Substitutions in a minibinder directed at a ubiquinol-cytochrome C chaperone

Target, the ubiquinol-cytochrome C chaperone from Alphaproteobacteria (possibly a single domain): MKFFAKRLEQTTERRVYELIVAQARQPWFYADLQVPDSVEGRYEMIMLHCFMVFERLSGTGSAADAFSQLVFDELFKDMDRSLRELGVGDLAVGKKVRKMAEMFYGRSEAYRAALANEAVDHGAELKGALERNVYDGTAPANGLDQLARYVVQLRDCLVDHEIDPILAGELKFPEPGSSNYAHAG

Starting design, a minibinder of 66 residues: MDPPELAEALLDEMLELYYEGGLPDPDEVIERVRERFPSRGSDPRAESLFEAVARFFRAYVRLERE

This is the structural model for those sequences.
Amino acid sequence: MKFFAKRLEQTTERRVYELIVAQARQPWFYADLQVPDSVEGRYEMIMLHCFMVFERLSGTGSAADAFSQLVFDELFKDMDRSLRELGVGDLAVGKKVRKMAEMFYGRSEAYRAALANEAVDHGAELKGALERNVYDGTAPANGLDQLARYVVQLRDCLVDHEIDPILAGELKFPEPGSSNYAHAG
Amino acid sequence: MDPPELAEALLDEMLELYYEGGLPDPDEVIERVRERFPSRGSDPRAESLFEAVARFFRAYVRLERE
Repeated sequence: MKFFAKRLEQTTERRVYELIVAQARQPWFYADLQVPDSVEGRYEMIMLHCFMVFERLSGTGSAADAFSQLVFDELFKDMDRSLRELGVGDLAVGKKVRKMAEMFYGRSEAYRAALANEAVDHGAELKGALERNVYDGTAPANGLDQLARYVVQLRDCLVDHEIDPILAGELKFPEPGSSNYAHAG
Repeated sequence: MDPPELAEALLDEMLELYYEGGLPDPDEVIERVRERFPSRGSDPRAESLFEAVARFFRAYVRLERE
């Protein structure tokens, strides 16, 4: 009921952002892959999914660029709220915004480079980036492998999306934690 | 200039122009700063960093106006 009513009152970009957050919060990542179930770990997963969606929209036109910024504005609001809850809300505005921009850029560059190499290094660079960014350097090997495979599936899934449906609020993600991904096994 | 120093310089310039310029449209501020930072055209990583800083500056201004 509340989800349905909330959806009817939302902008398209807010709907897409909430779809991203809902996917990033799927229990499988935390319970089975042991992504840290902390404020930091939950935000790393949201940032990862936002990056993947922004990459799909990048270079596809001014309408997609504008929409990407509107979705990013929703992420920014959540980042600002989380920093206030962690006691960093008293920093000078310039320092806070600069730190957030530097952090998001660094993660985005690492994922972009790693995904560009994925076929060549069989995901080794991607696993390194995920371990550093998502697991704070201490990932279980099985969880890390599965997360890297999920990220590759996410990229492939997003490549299959048409732009205009995304701008209309239609976005589908791979089903996480499905043993069905091992169809042959 | 290394990426943390470049990010700081870009954001400081955007905020300075924004507040000293009577709170103009953020895209106008971003374009004025873009014209002042020549590394944009010669280094793809500097361009990517500029766009990231601009994205955060734009989000900040929009939140402040709400």

The site is helical. Target F72, F76, V93, V97, M100, A101, F104 and Y105 form a largely hydrophobic surface, bordered by Q69, D73, K77, D80, R98, E102, E109 and R112. The binder covers it mainly with helix 3, while helix 1 lies near target V97 and R98. All structures and binding effects described here are computational predictions, with no experimental measurement behind them.

(1) E66Q is predicted to be tolerated, with about the same binding as the starting design, which remains the current lead. The loop glutamate forms a salt bridge with target K77, whereas neutral glutamine only grazes it. This peripheral charge pair appears dispensable.

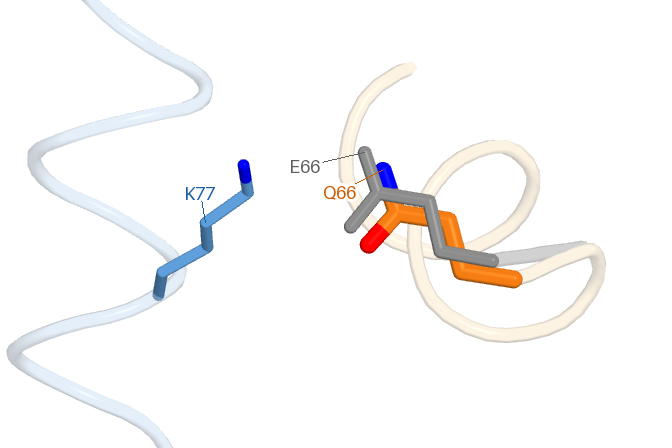
E66Q beside target K77, with the old side chain in gray, the new one in orange and the target in blue. In every panel, a dashed line is a polar contact in that particular model; the discussion ignores those that don't recur across predictions.

(2) L11F is predicted to improve binding and becomes the current lead. In helix 1, leucine lies against target V97 and R98; phenylalanine meets V93 and V97, and binder F56 now reaches V97 too. The larger ring probably fills the space over these valines more completely.

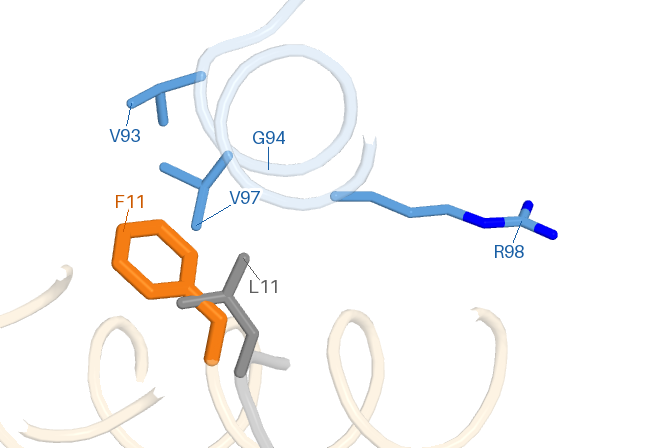
L11F with target V93, G94, V97 and R98.

(3) R58Y + A59S + Y60I is predicted to be severely damaging and is discarded. In the current lead, these helix 3 residues cover target Q69, F72, D73, F76 and V93. The variant cannot be placed reliably on the target. Adding a hydroxyl at 59 or removing the ring at 60 could disturb hydrophobic packing, but the effects cannot be separated.

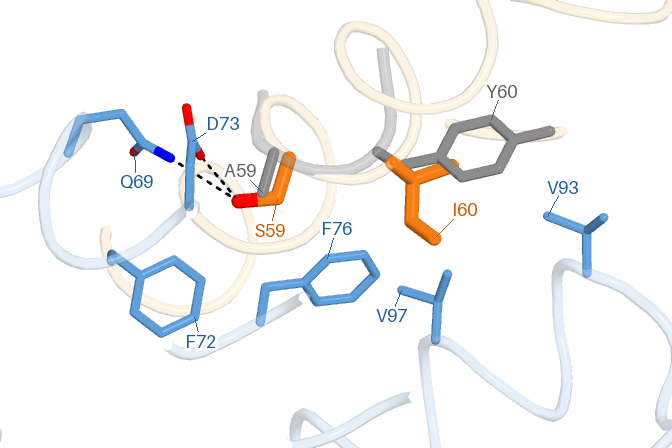
A59S and Y60I with target Q69, F72, D73, F76, V93 and V97.

(4) The predicted effect of R55M + R62K is positive, and both are carried forward. Methionine preserves the backbone hydrogen bond to target Q69 and the packing against Q69 and F72, without bringing a charge to the aromatic surface. Lysine keeps the salt bridge to target D73 and also rests against it, while binder E5 gains contact with target R98. Either substitution could be responsible.

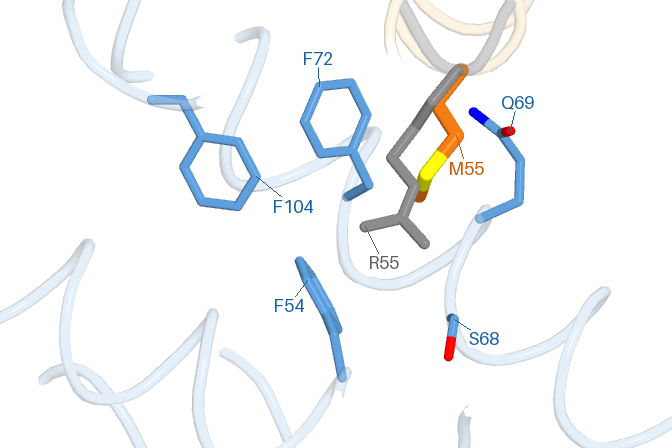
R55M with target F54, S68, Q69, F72 and F104.

(5) F11K + L15I + A54I is predicted to bind far more weakly and is set aside. Binder F11 and L15 cover the target's V93/V97 patch, and A54 skims target Q69. No dependable binding arrangement emerges for the variant. Lysine is a poor match for the valines, although the β-branched isoleucines may also disturb the binder's helices.

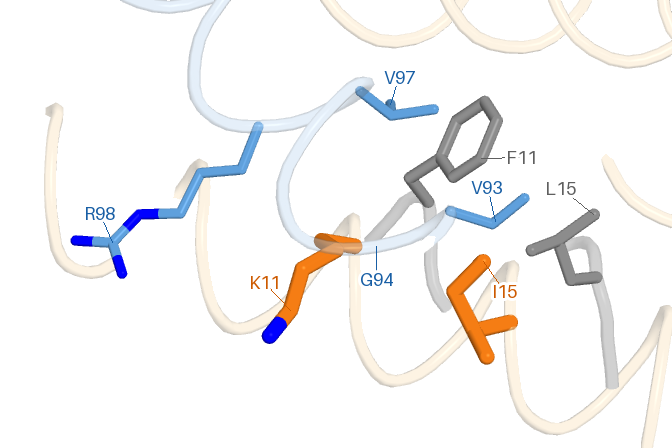
F11K and L15I with target V93, G94, V97 and R98.

(6) A54Y is predicted to impair binding greatly and is not retained. Like alanine, tyrosine makes only marginal contact with target Q69. Helix 3 gains contacts with target F104 and D80, but in helix 1, E5 loses its salt bridge to target R98 and E8 leaves target G94. The bulky ring may alter how the helices sit, though the local contacts do not explain so large an effect.

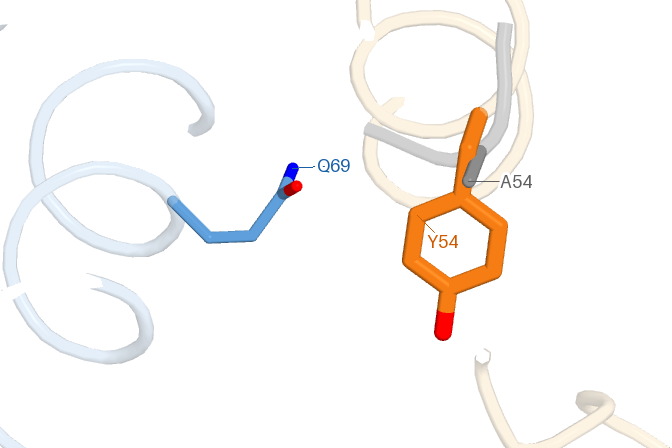
A54Y beside target Q69.

(7) S48R is predicted to be advantageous and joins the current lead. The serine's hydrogen bond to target E109 becomes a salt bridge, and the long arginine lies against target R112 despite their like charges. Binder L63 gains contact with target D80, while E5 and E8 lose contacts with target R98 and K95. Pairing with E109 plausibly outweighs both the repulsion and these losses.

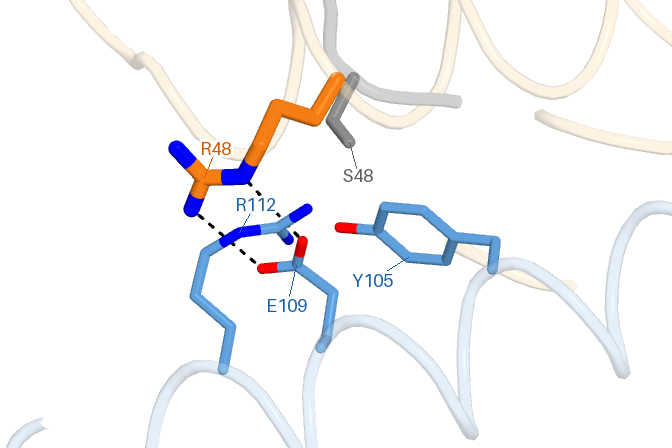
S48R with target Y105, E109 and R112.

(8) For A59F + Y60F, the predicted effect is strongly negative, and the current lead stands. Alanine 59 fits against target F72, D73 and F76; phenylalanine loses F72 and extends toward K77. Position 60 gives up its contacts with target F76, G94 and V97, and binder F56 and L63 also lose packing. A ring at 59 may wedge helix 3 away from the surface, although this pair alone cannot establish that.

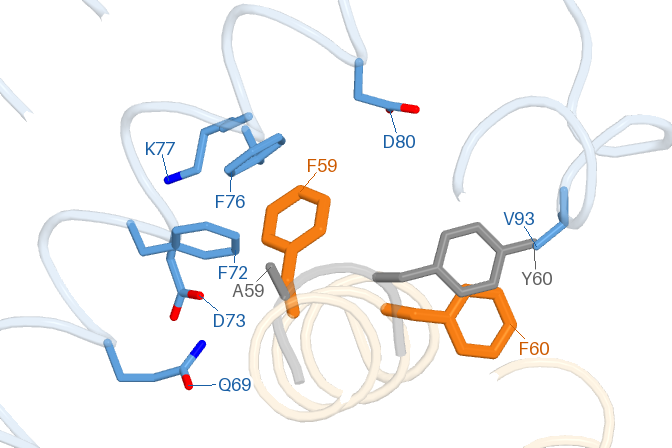
A59F and Y60F with target Q69, F72, D73, F76, K77, D80 and V93.

(9) L15F + R45P + A52V is predicted to bind more tightly and becomes the current lead. Where alanine only brushes target Y105, valine nestles among A101, F104 and Y105. Proline keeps the backbone hydrogen bond to Y105 but gives up the arginine's salt bridge to target E109, and F15 makes just a faint contact with target R98. Binder P3 and F11 gain contacts with target Y105 and A101, respectively, as P4 and E8 loosen. Better filling at 52 is an attractive explanation, but it is not tested separately.

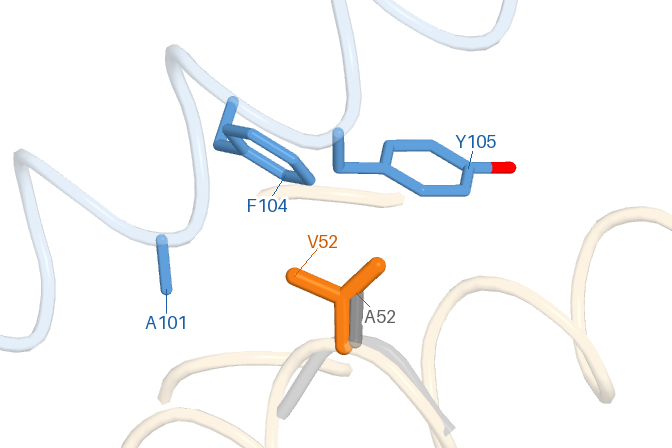
A52V with target A101, F104 and Y105.

(10) E8N is predicted to be tolerated, without a clear gain, and is not adopted. Glutamate is scarcely in contact with target R98, while asparagine forms a backbone hydrogen bond with it. Neither the charge nor the new bond seems to matter much here.

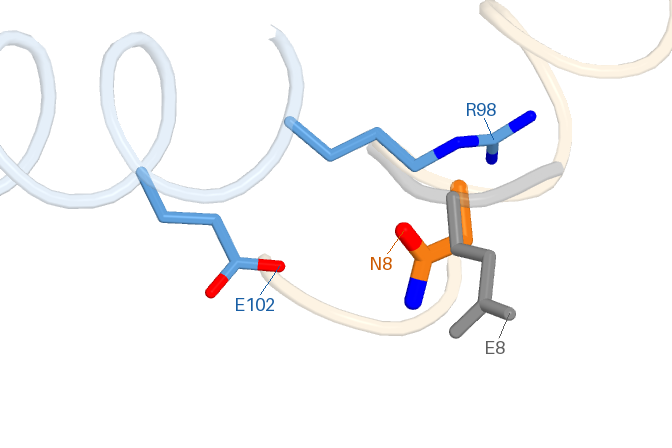
E8N with target R98 and E102.

(11) A7Q + F11H + L63V is predicted to be highly damaging and is dropped. Glutamine makes fuller contact with target E102, but histidine retains only R98, losing V97 and A101. The shorter valine keeps target F76 but no longer reaches K77 or D80. Binder P3, V52 and F56 lose contacts as well, suggesting that reduced hydrophobic coverage loosens both helices.

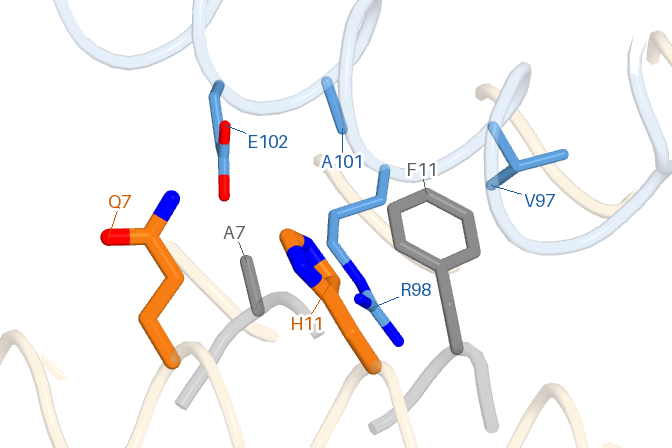
F11H and A7Q with target V97, R98, A101 and E102.

(12) R48L is predicted to bind much more weakly, so arginine stays. Leucine can neither form the salt bridge to target E109 nor hydrogen-bond as the original serine does, and it has no lasting target contact. The binder shifts, with P3, M55 and Y60 leaving target Y105, F104 and F76, respectively. A polar partner for E109 appears to help hold it in place.

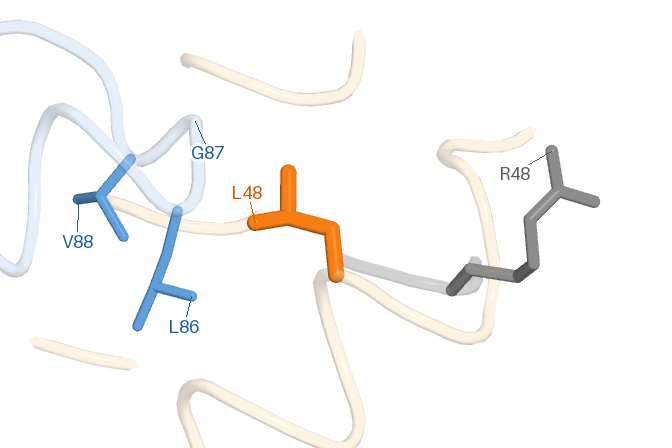
R48L with target L86, G87 and V88, the old binder being superimposed on the new pose.

(13) E8N + F11L + R48E is predicted to impair binding severely and is not kept. Asparagine hydrogen-bonds to target R98, while leucine loses target V97 and A101, even as binder F15 moves onto V93 and V97. Glutamate at 48 rests on target Y105 and replaces the salt bridge with a like charge beside E109. Since E8N alone is tolerated, this repulsion and the smaller residue at 11 are the likelier causes.

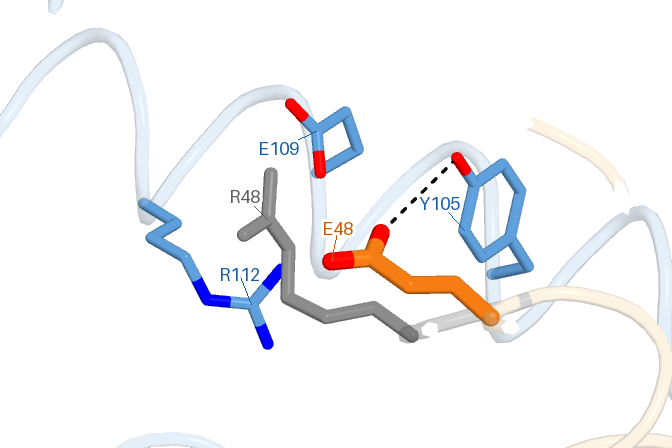
R48E with target Y105, E109 and R112.

(14) The predicted effect of L49K is negative, and leucine is retained. Both side chains lie against target Y105, but with lysine, binder P3 loses Y105 and V52 loses target F104. Although binder E8 regains target R98, a flexible, charged residue seems to support this hydrophobic cluster less well.

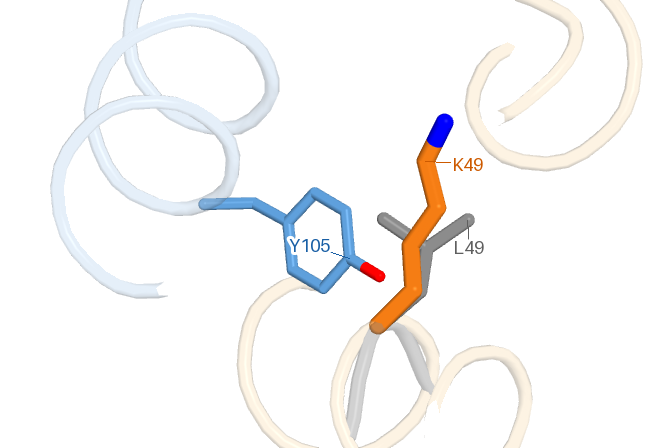
L49K beside target Y105.

(15) P3D is predicted to bind more weakly and is set aside. Near the start of helix 1, proline rests against the ring of target Y105, whereas aspartate makes no persistent target contact. Loss of this nonpolar packing probably accounts for the result.

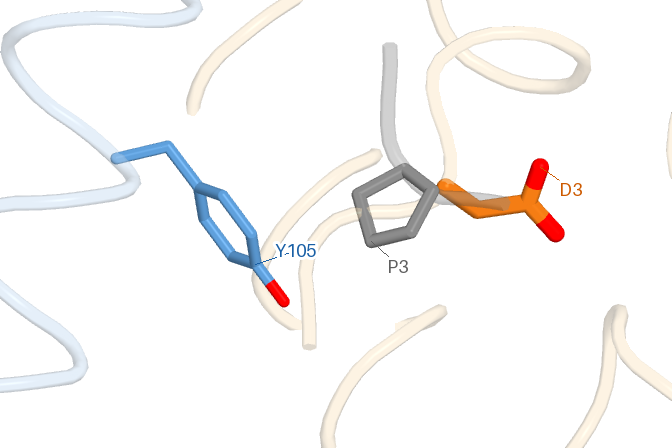
P3D beside target Y105.

(16) P4K is predicted to be neutral, leaving the current lead unchanged. Lysine lies more closely against target E102 than proline does, but forms no salt bridge. Extra contact at this edge apparently adds little.

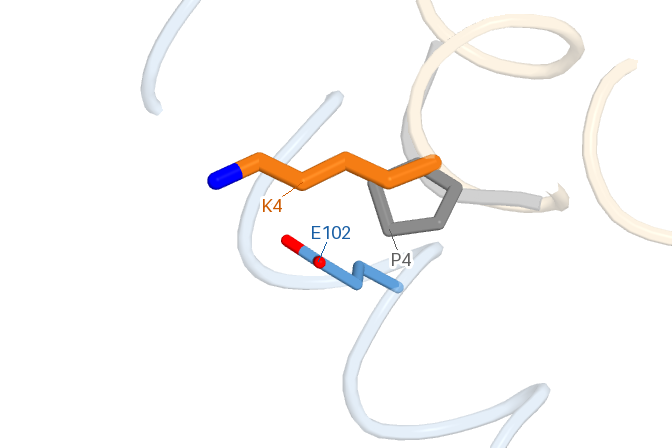
P4K beside target E102.

(17) E8N + Y60F is predicted to be tolerated but offers no clear advantage and is not adopted. Asparagine again forms a backbone hydrogen bond with target R98, and phenylalanine preserves the tyrosine's packing against target F76, V93 and V97, although binder P3 leaves target Y105. The hydroxyl at 60 thus seems dispensable, which points to A59F as the likelier problem in variant 8, albeit on a different background.

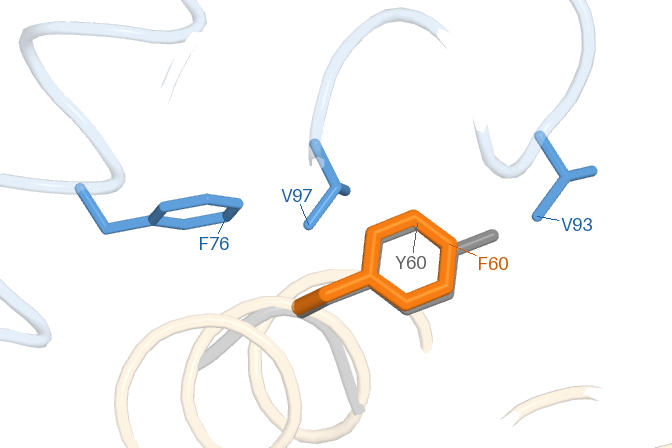
Y60F with target F76, V93 and V97.

The best design overall is variant 9, which carries L11F + L15F + R45P + S48R + A52V + R55M + R62K. Its interface is modelled with confidence, and it is predicted to bind far more tightly than the starting design.

Final sequence: MDPPELAEALFDEMFELYYEGGLPDPDEVIERVRERFPSRGSDPPAERLFEVVAMFFRAYVKLERE

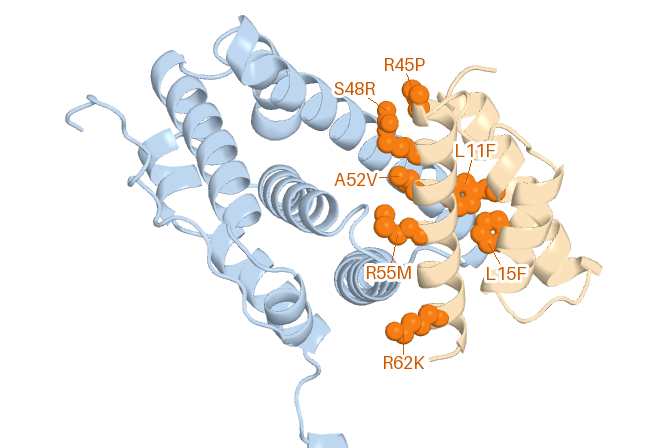
The final complex, with the target in pale blue, the binder in pale orange and side chains that differ from the start as orange spheres.

For this target, the predictions favor a continuous hydrophobic face with aromatic residues at binder positions 11, 56 and 60. F56 sits centrally among target F72, F76, V97, M100, A101 and F104, though it is never varied. Phenylalanine at 11 covers target V97 and A101, and either tyrosine or phenylalanine serves at 60. Nonpolar binder P3, L49 and V52 surround target Y105, while M55, a small A59 and L63 extend the face over target F72 and F76. At the rim, the favored design pairs arginine at 48 with target E109, lysine at 62 with target D73, and D12 with target R98. Binder positions 4, 8 and 66 accept the changes tried. The predictions argue against leucine at 48, charges at 3 and 49, and tyrosine at 54. On the weaker evidence of combined substitutions, they also disfavor an acid at 48, polar residues at 11, bulk at 59 and a shorter side chain at 63.